# Redesigning an antibody Fv against a DUF1905 protein

The target is a DUF1905 domain-containing protein from Mycobacteriaceae.

Target sequence: MVTYRNPGPISFDAVIEKPDRPGAYVEFPFSSVELFGVRARVPVHVRFDDTVDYTGSLAPYGGRHILGVRKEIQDTLGKSHGDTVHVELSLDTDRAEVAED

Starting Fv, numbered sequentially along each chain: VH: QVQLVQSGAEVKKPGASVKVSCKASGYTLTGDYMNWVRQAPGQGLEWMGWILPEIDIIDYAQKVQGRVTMTADTSTSTAYMDLRSLRSDDTAVYYCARIDVQTDPGYMDVWGQGTTVTVSS VL: DIVMTQTPLSLSVTPGQPASISCKSSQSLLDKDGVIYLYWYLQKPGQPPQLLIYEGSNLESGVPDRFSGSGSGTDFTLKISRVEAEDVGIYYCMQGYKPPLTFGQGTKVEIK

Modelled complex:
């Protein structure tokens, strides 16, 4: 059973990558091991550009983690590959069991 | 127990398309990568791409970019690989394989039985 | 793309003797948290590949302890201490560090 450290809210700017649809994403610029205590998928709540809410996951992507930016999200933001998006992100404690101490 | 069961063998002519299915049982096809790996007769393993249905992430190998579409139907726990504009060098056994990102971010722990696709004129 | 190079491409081994397979990657498979993204698979005749070793040196559940993996960031070795008849097949190394995921060419292991 995977348990998570809860680092509190995290924010960053990132560039939307991957021109071929579907499959656009932003790279998570921090270590999930340092912040969440895991290499596994991290359930998260996300807000893009202070306007679009999304409940999803940080997914392992080789030795890194990524956050998908669905076509619907891109369309709502008016953004695509190469654009910068502001990300506010926090652990989804309804799906993630938080480690004690 | 976790299993991946693939659709049956296909014989196609050059220029046609093939769609191979991969049904998962014993778990829900949501937060794991589903990979497609092929093996031409007498040759090694070639990764074709993967899909992560939960966040709609898809990557394709450059060699098949533009001719392949990978999809998943999470309600039926079934992944699909559609390869178009078939050529004779697409003759291969096609495998689906899961990476369970809850336990290890990089290994394929469960493989389907393989689907033979033969492309001949 | 990360290139994976296996040597030798073929081994013919007397039953009970050791075997050793080398795999080299074109760049390091070690991440900043100390994890090695190197995996070994065996494909027995007529079967899909099966996982043997993950993260360079860890045996998958059910794999006999005559198999072992070792290596550093770019140079890796799979060893079989005593080859048995059921070990016949093609061995592949694979990198899971970043897409596209890539395999070595394979090493065919046969019994003399």
């Amino acid at each position: 059973m995977v348990t998570y450290r809860n680092p509190g809210p995290i924010s960053f700017d990132a560039v939307i990558e991957k021109p071929d649809r579907p499959g656009a994403y932003v790279e998570f610029p921090f270590s999930s091991v340092e912040l969440f205590g895991v290499r596994a998928r991290v359930p998260v709540h996300v807000r893009f550009d202070d306007t679009v809410d999304y409940t999803g996951s940080l997914a392992p992507y080789g030795g890194r983690h990524i956050l998908g930016v669905r076509k619907e999200i891109q369309d709502t933001l008016g953004k695509s590959h190469g654009d910068t998006v502001h990300v506010e992100l926090s652990l989804d404690t309804d799906r993630a069991e938080v480690a004690e101490d | 127990q976790v299993q991946l069961v693939q659709s049956g063998a296909e014989v196609k002519k050059p220029g046609a398309s093939v769609k191979v299915s991969c049904k998962a049982s014993g778990y829900t096809l949501t937060g794991d990568y589903m990979n497609w790996v092929r093996q031409a007769p007498g040759q090694g393993l070639e990764w074709m791409g993967w899909i992560l249905p939960e966040i709609d992430i898809i990557d394709y190998a450059q060699k098949v970019q533009g001719r392949v579409t990978m999809t998943a139907d999470t309600s039926t726990s079934t992944a699909y690989m559609d390869l178009r504009s078939l050529r004779s060098d697409d003759t291969a056994v096609y495998y689906c394989a899961r990476i369970d990102v809850q336990t290890d971010p990089g290994y394929m722990d469960v493989w389907g039985q393989g689907t033979t696709v033969t492309v001949s004129s | 793309d990360i290139v994976m190079t296996q040597t030798p491409l073929s081994l013919s081994v007397t039953p009970g003797q050791p075997a050793s397979i080398s795999c080299k990657s074109s760049q390091s498979l070690l991440d900043k948290d100390g994890v090695i993204y190197l995996y070994w698979y065996l494909q027995k005749p007529g079967q899909p590949p099966q996982l043997l070793i993950y993260e360079g040196s860890n045996l998958e559940s059910g794999v006999p302890d005559r198999f072992s993996g070792s290596g550093s960031g770019t140079d890796f070795t799979l060893k079989i201490s005593r080859v048995e008849a059921e070990d016949v097949g093609i061995y592949y190394c694979m990198q899971g560090y970043k897409p596209p995921l890539t395999f070595g060419q394979g090493t065919k292991v046969e019994i003399k």

All structures and binding effects described here are computed predictions, not experimental measurements.

1. What does light-chain V35D do in CDR-L1, beside target R39? It underperforms the starting design in silico. Valine rests against R39, and aspartate keeps that contact while adding a salt bridge, so the contacts alone do not explain the result. Perhaps removing water from the carboxylate costs more than the charge pair repays. The starting design remains the incumbent.

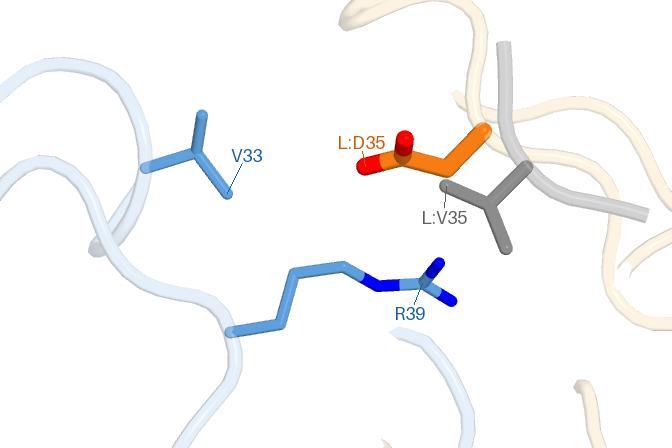
Light-chain V35D, with the old side chain in gray, the new one in orange, and target V33 and R39 in blue. Dashes in these pictures mark polar contacts in a single prediction; the description keeps to bonds found in a majority of the models.

2. How do heavy-chain I55L in CDR-H2 and light-chain Y37F in CDR-L1 fare together? The calculation favors the pair, and both are carried forward. Leucine lies against target S57 and A59, where isoleucine met G68. Phenylalanine covers target G62 and G63 as tyrosine did, suggesting that the ring suffices there. Heavy-chain E54 loses its hydrogen bond to target S57, and heavy-chain I57 and I58 lose contact with target Y25 and P22, respectively. The contacts give no clear reason for the gain, and neither substitution can be credited alone.

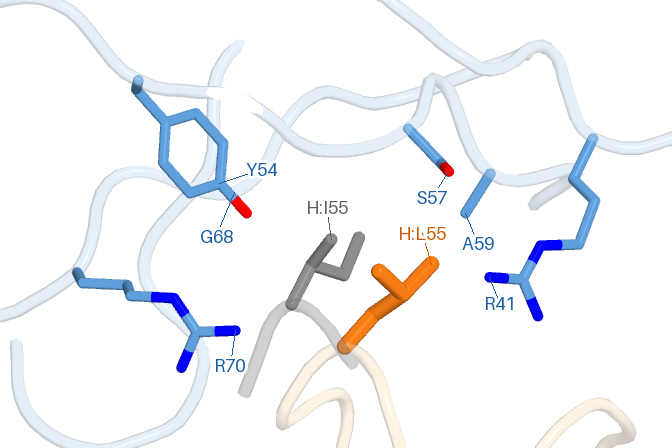
Heavy-chain I55L among target Y54, S57, A59 and G68.

3. What happens when heavy-chain G31Y puts an aromatic ring in CDR-H1? It is predicted to strengthen binding and joins the incumbent. Glycine's backbone hydrogen bond to target R41 gives way to tyrosine packing against that residue, plausibly because a flat ring suits arginine's long, positively charged side chain. Heavy-chain Y33 also gains packing with target P60, and heavy-chain E54 recovers its hydrogen bond to target S57.

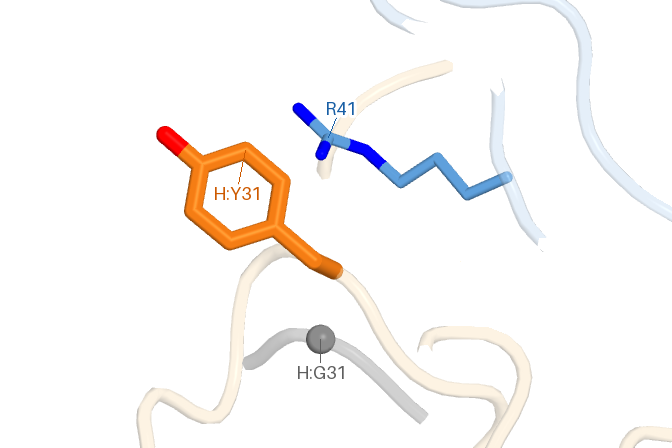
Heavy-chain G31Y beside target R41.

4. What comes of pairing heavy-chain L55H with light-chain V35D? The result is far inferior by the score, and neither is kept. Leucine only grazes the target in the incumbent, whereas histidine hydrogen-bonds to the backbone of target S57 and G68. The aspartate again pairs with target R39, but heavy-chain E54 loses its salt bridge to target R41. Step 1 makes V35D a suspect, although histidine's share cannot be separated here.

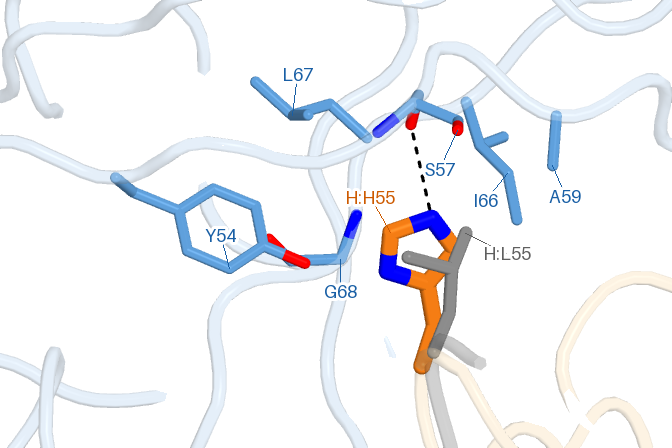
Heavy-chain L55H with target Y54, S57, L67 and G68.

5. How does the design respond to smaller side chains, through heavy-chain D59S and P105S and light-chain D33G and V35A? The set is computed to be unfavorable and is dropped. In CDR-H2, S59 gives up aspartate's hydrogen bond and packing with target Y61. In CDR-H3, S105 trades proline's fit against target R39 and P60 for a backbone hydrogen bond to R39. In CDR-L1, G33 largely lets go of target S31 and V33, though A35 reaches target V33 and R39. The combined losses probably outweigh the new contacts.

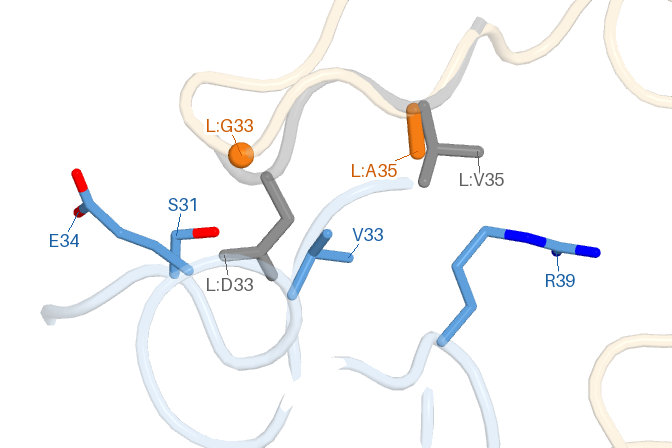
Light-chain D33G and V35A near target S31, V33, E34 and R39, with the old binder laid onto the new pose.

6. What about heavy-chain L55H, V101T and G106R with light-chain Y97L? This combination outperforms the incumbent in silico and replaces it. Unlike the loosely placed leucine, H55 nestles against target Y54, L67 and G68 and hydrogen-bonds to the backbone of S57 and G68. In CDR-H3, T101 keeps valine's backbone bond to target R41 and contact with P60, while its hydroxyl offers R41 another hydrogen bond. That arginine's salt bridge shifts from heavy-chain E54 to heavy-chain D32. Heavy-chain position 106 has no lasting target contact before or after, and L97 in CDR-L3 loses tyrosine's hold on target G63. H55 and T101 are plausible contributors, but neither is isolated. Set beside step 4, this shows that the same histidine can appear in designs with opposite outcomes.

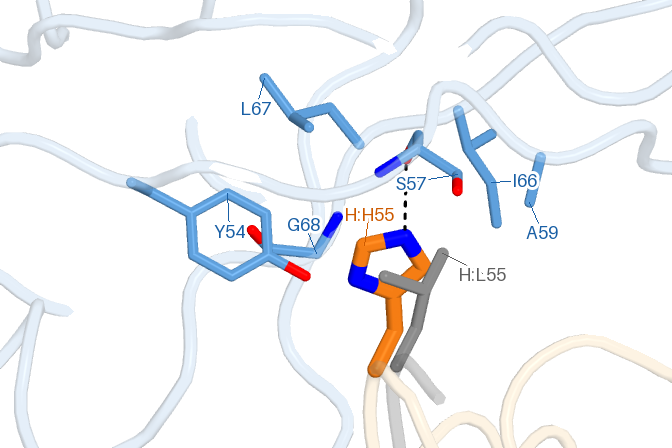
Heavy-chain L55H among target Y54, S57, I66, L67 and G68.

7. Do heavy-chain I57V and D104S with light-chain L30E and K32S change the prediction? Hardly: the variant is about level, and the incumbent stays. In CDR-H2, V57 still meets target Y25 and I66 but no longer G23. In CDR-H3, S104 replaces a salt bridge to target R39 with a hydrogen bond. In CDR-L1, S32 loses lysine's bond to the backbone of target G63, and position 30 has no stable contact either way. The lost interactions appear dispensable, unless opposing effects cancel.

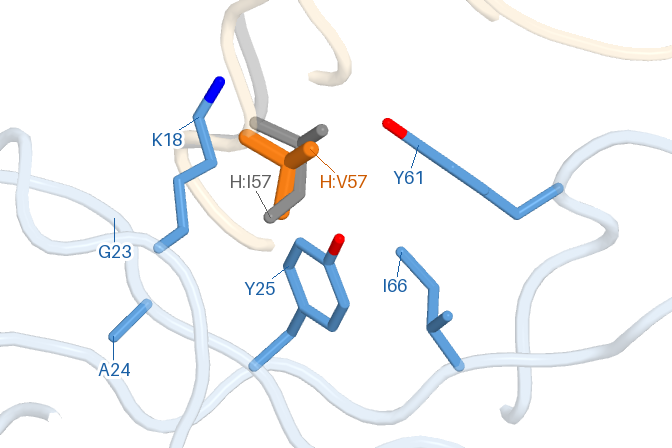
Heavy-chain I57V near target G23, Y25, Y61 and I66.

8. Where do heavy-chain Y31G and T101Q with light-chain D33Y and E55Y lead? They are strongly disfavored by the calculation and discarded. Target R41 loses the ring of heavy-chain Y31 and the side-chain hydrogen bond from T101, although both positions bond to it through the backbone. Light-chain Y55, in CDR-L2, touches target R39 but cannot supply glutamate's salt bridge. Light-chain Y33 leans on target S31, losing aspartate's hydrogen bond there and its contact with V33. Undoing step 3 probably accounts for part of the decline, and the lost polar partners may add to it.

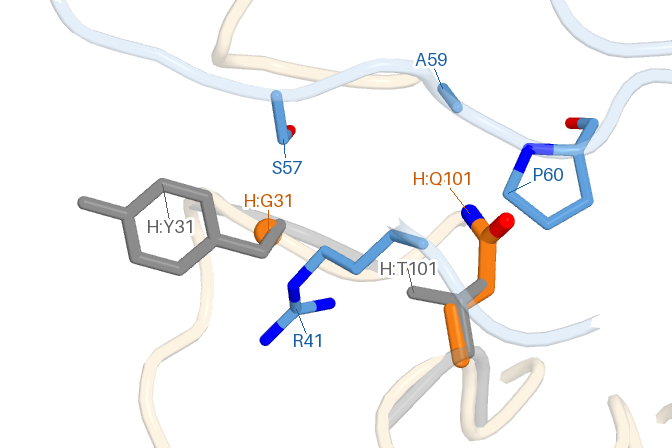
Heavy-chain T101Q and Y31G with target R41, S57, A59 and P60.

9. What is the effect of trimming CDR-H3 side chains with heavy-chain Q102G and D104S? Predicted binding is essentially unchanged, so the incumbent stands. Glycine gives up most of glutamine's contact with target R41, and serine again swaps the salt bridge to target R39 for a hydrogen bond. Both arginines have other partners in the binder, which may explain the tolerance.

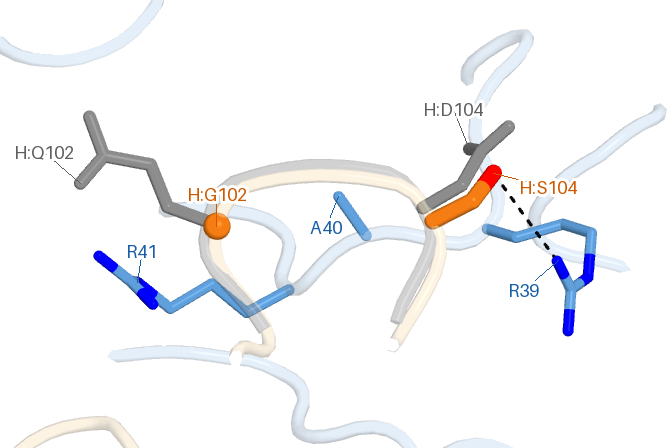
Heavy-chain Q102G and D104S beside target R39, A40 and R41.

10. How does heavy-chain Y33T, in CDR-H1, perform alone? It is predicted to weaken binding and is not kept. Tyrosine lies against target P60 and hydrogen-bonds to its backbone, while threonine makes no persistent contact. Heavy-chain Q102 also slips off target R41. Threonine has a hydroxyl too, but apparently lacks the reach and flat surface that suit this proline.

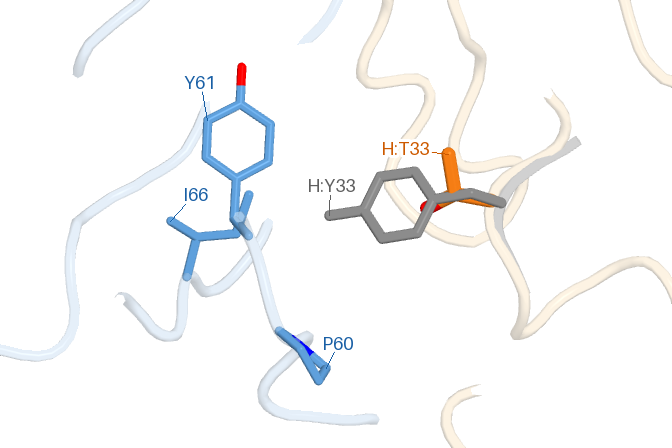
Heavy-chain Y33T near target P60, Y61 and I66.

11. What if heavy-chain Y33T comes with heavy-chain I57V, I58T and D104S? This variant is inferior to the incumbent by the score and is set aside. T33 again loses target P60, V57 keeps only target Y25, and S104 hydrogen-bonds to target R39 in place of the salt bridge. T58 in CDR-H2 newly touches target R21, and heavy-chain Y107 bonds to the backbone of target G62, but these gains do not appear to compensate. Given step 10, the missing tyrosine is the likeliest cause.

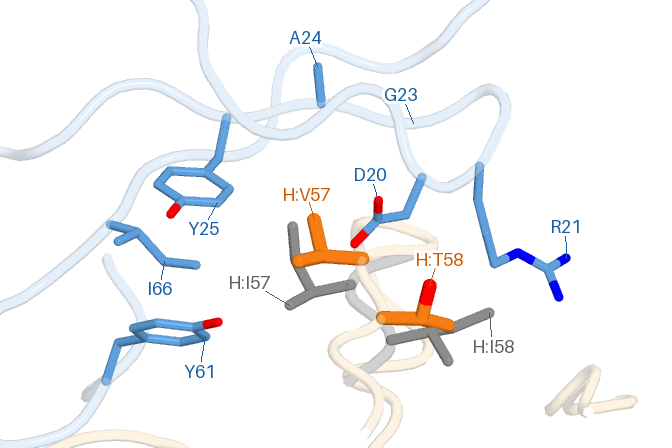
Heavy-chain I57V and I58T with target R21, G23, Y25 and I66.

12. How does a variant with heavy-chain H55L, I57V, Q102E and T103V compare? It roughly ties in silico, leaving the incumbent in place. Leucine lacks histidine's hydrogen bonds but sits against target I66 and G68, while V57 moves from target G23 and Y25 toward Y61, keeping I66. In CDR-H3, E102 turns a packing contact with target R41 into a salt bridge as heavy-chain D32 loses its own, and V103 touches target V2 as threonine did. These exchanges may offset one another, and histidine is not essential in this setting.

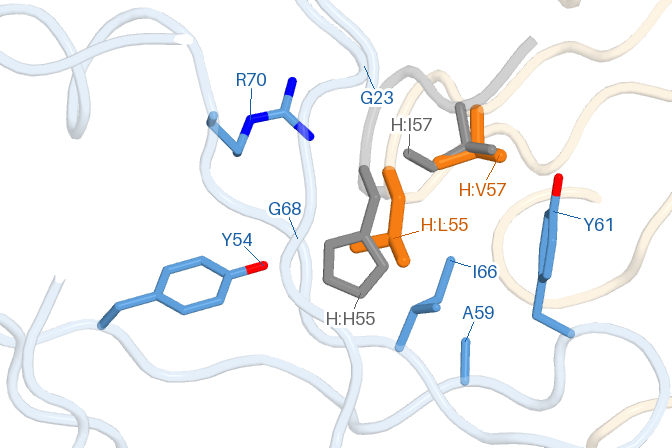
Heavy-chain H55L and I57V among target G23, Y54, Y61, I66 and G68.

13. Does removing a charge with light-chain D33N matter? The calculation finds little difference, and the incumbent keeps aspartate. Asparagine stays against target V33 but loses the hydrogen bond to target S31, suggesting that neither that bond nor the charge contributes much.

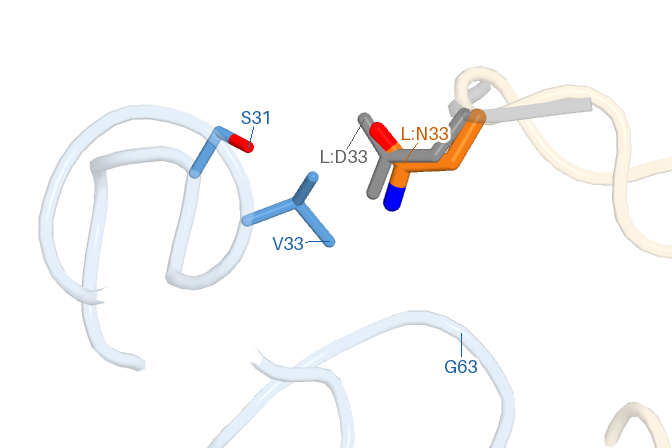
Light-chain D33N near target S31, V33 and G63.

14. What follows from heavy-chain H55E together with Q102G? The pair is computed to be highly unfavorable and is rejected. No reliable bound arrangement emerges, so it is unknown what replaces histidine's contacts around target G68 or glutamine's with target R41. Since Q102G is tolerated in step 9, suspicion falls on H55E. A charged glutamate cannot donate hydrogen bonds as histidine can, and may be costly to bury against the target's backbone.

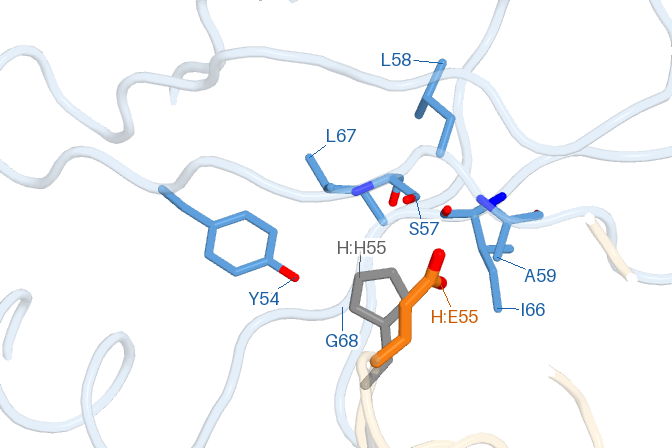
Heavy-chain H55E near target Y54, S57, L67 and G68, with the variant laid onto the earlier design's pose.

15. What does heavy-chain D56V do in CDR-H2? It is about neutral by the score and is not adopted. Aspartate forms a salt bridge with target R70 and a backbone hydrogen bond with G23, whereas valine only brushes target P22 and G23. Light-chain D33 also loses its contacts with target S31 and V33. The contacts do not explain why these losses cost so little.

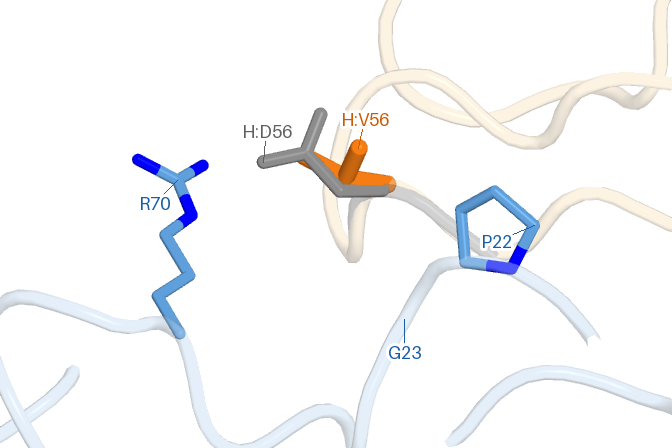
Heavy-chain D56V beside target P22, G23 and R70.

The best design overall is the incumbent from step 6, which far outperforms the start in silico and has a confidently predicted interface. It carries heavy-chain G31Y, I55H, V101T and G106R, with light-chain Y37F and Y97L.

Final sequence: VH: QVQLVQSGAEVKKPGASVKVSCKASGYTLTYDYMNWVRQAPGQGLEWMGWILPEHDIIDYAQKVQGRVTMTADTSTSTAYMDLRSLRSDDTAVYYCARIDTQTDPRYMDVWGQGTTVTVSS VL: DIVMTQTPLSLSVTPGQPASISCKSSQSLLDKDGVIFLYWYLQKPGQPPQLLIYEGSNLESGVPDRFSGSGSGTDFTLKISRVEAEDVGIYYCMQGLKPPLTFGQGTKVEIK

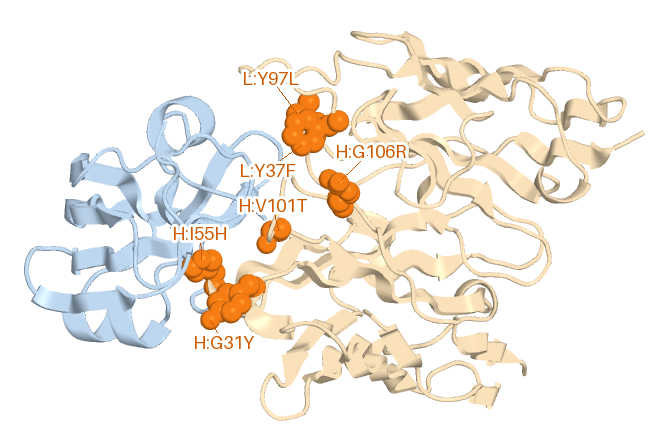
The final complex, with the target in pale blue, the binder in pale orange, and side chains that differ from the start as orange spheres.

Against this target, the predictions most clearly favor tyrosines at heavy-chain 31, against target R41, and at heavy-chain 33, against target P60. Each is supported by a single substitution. In the best design, heavy-chain D32 and T101 also give target R41 an acidic partner and a hydroxyl, while light-chain V35 and E55 and heavy-chain P105 give target R39 nonpolar surface and a countercharge. Heavy-chain W50 and D59 and light-chain F37 and P99 cover target Y61 to G63, mostly with rings, though their individual worth is untested.

Heavy-chain 55, near target S57 and G68, accepts histidine or leucine depending on the accompanying substitutions, and heavy-chain 57 accepts the branched hydrophobic residues isoleucine and valine. Heavy-chain 56 and 102 to 104 and light-chain 33 leave some room for variation. The predictions disfavor losing either CDR-H1 tyrosine, placing aspartate at light-chain 35 and, less certainly, putting glutamate at heavy-chain 55 or stripping partners from target R39 and Y61 together. An added salt bridge alone is no assurance of stronger predicted binding.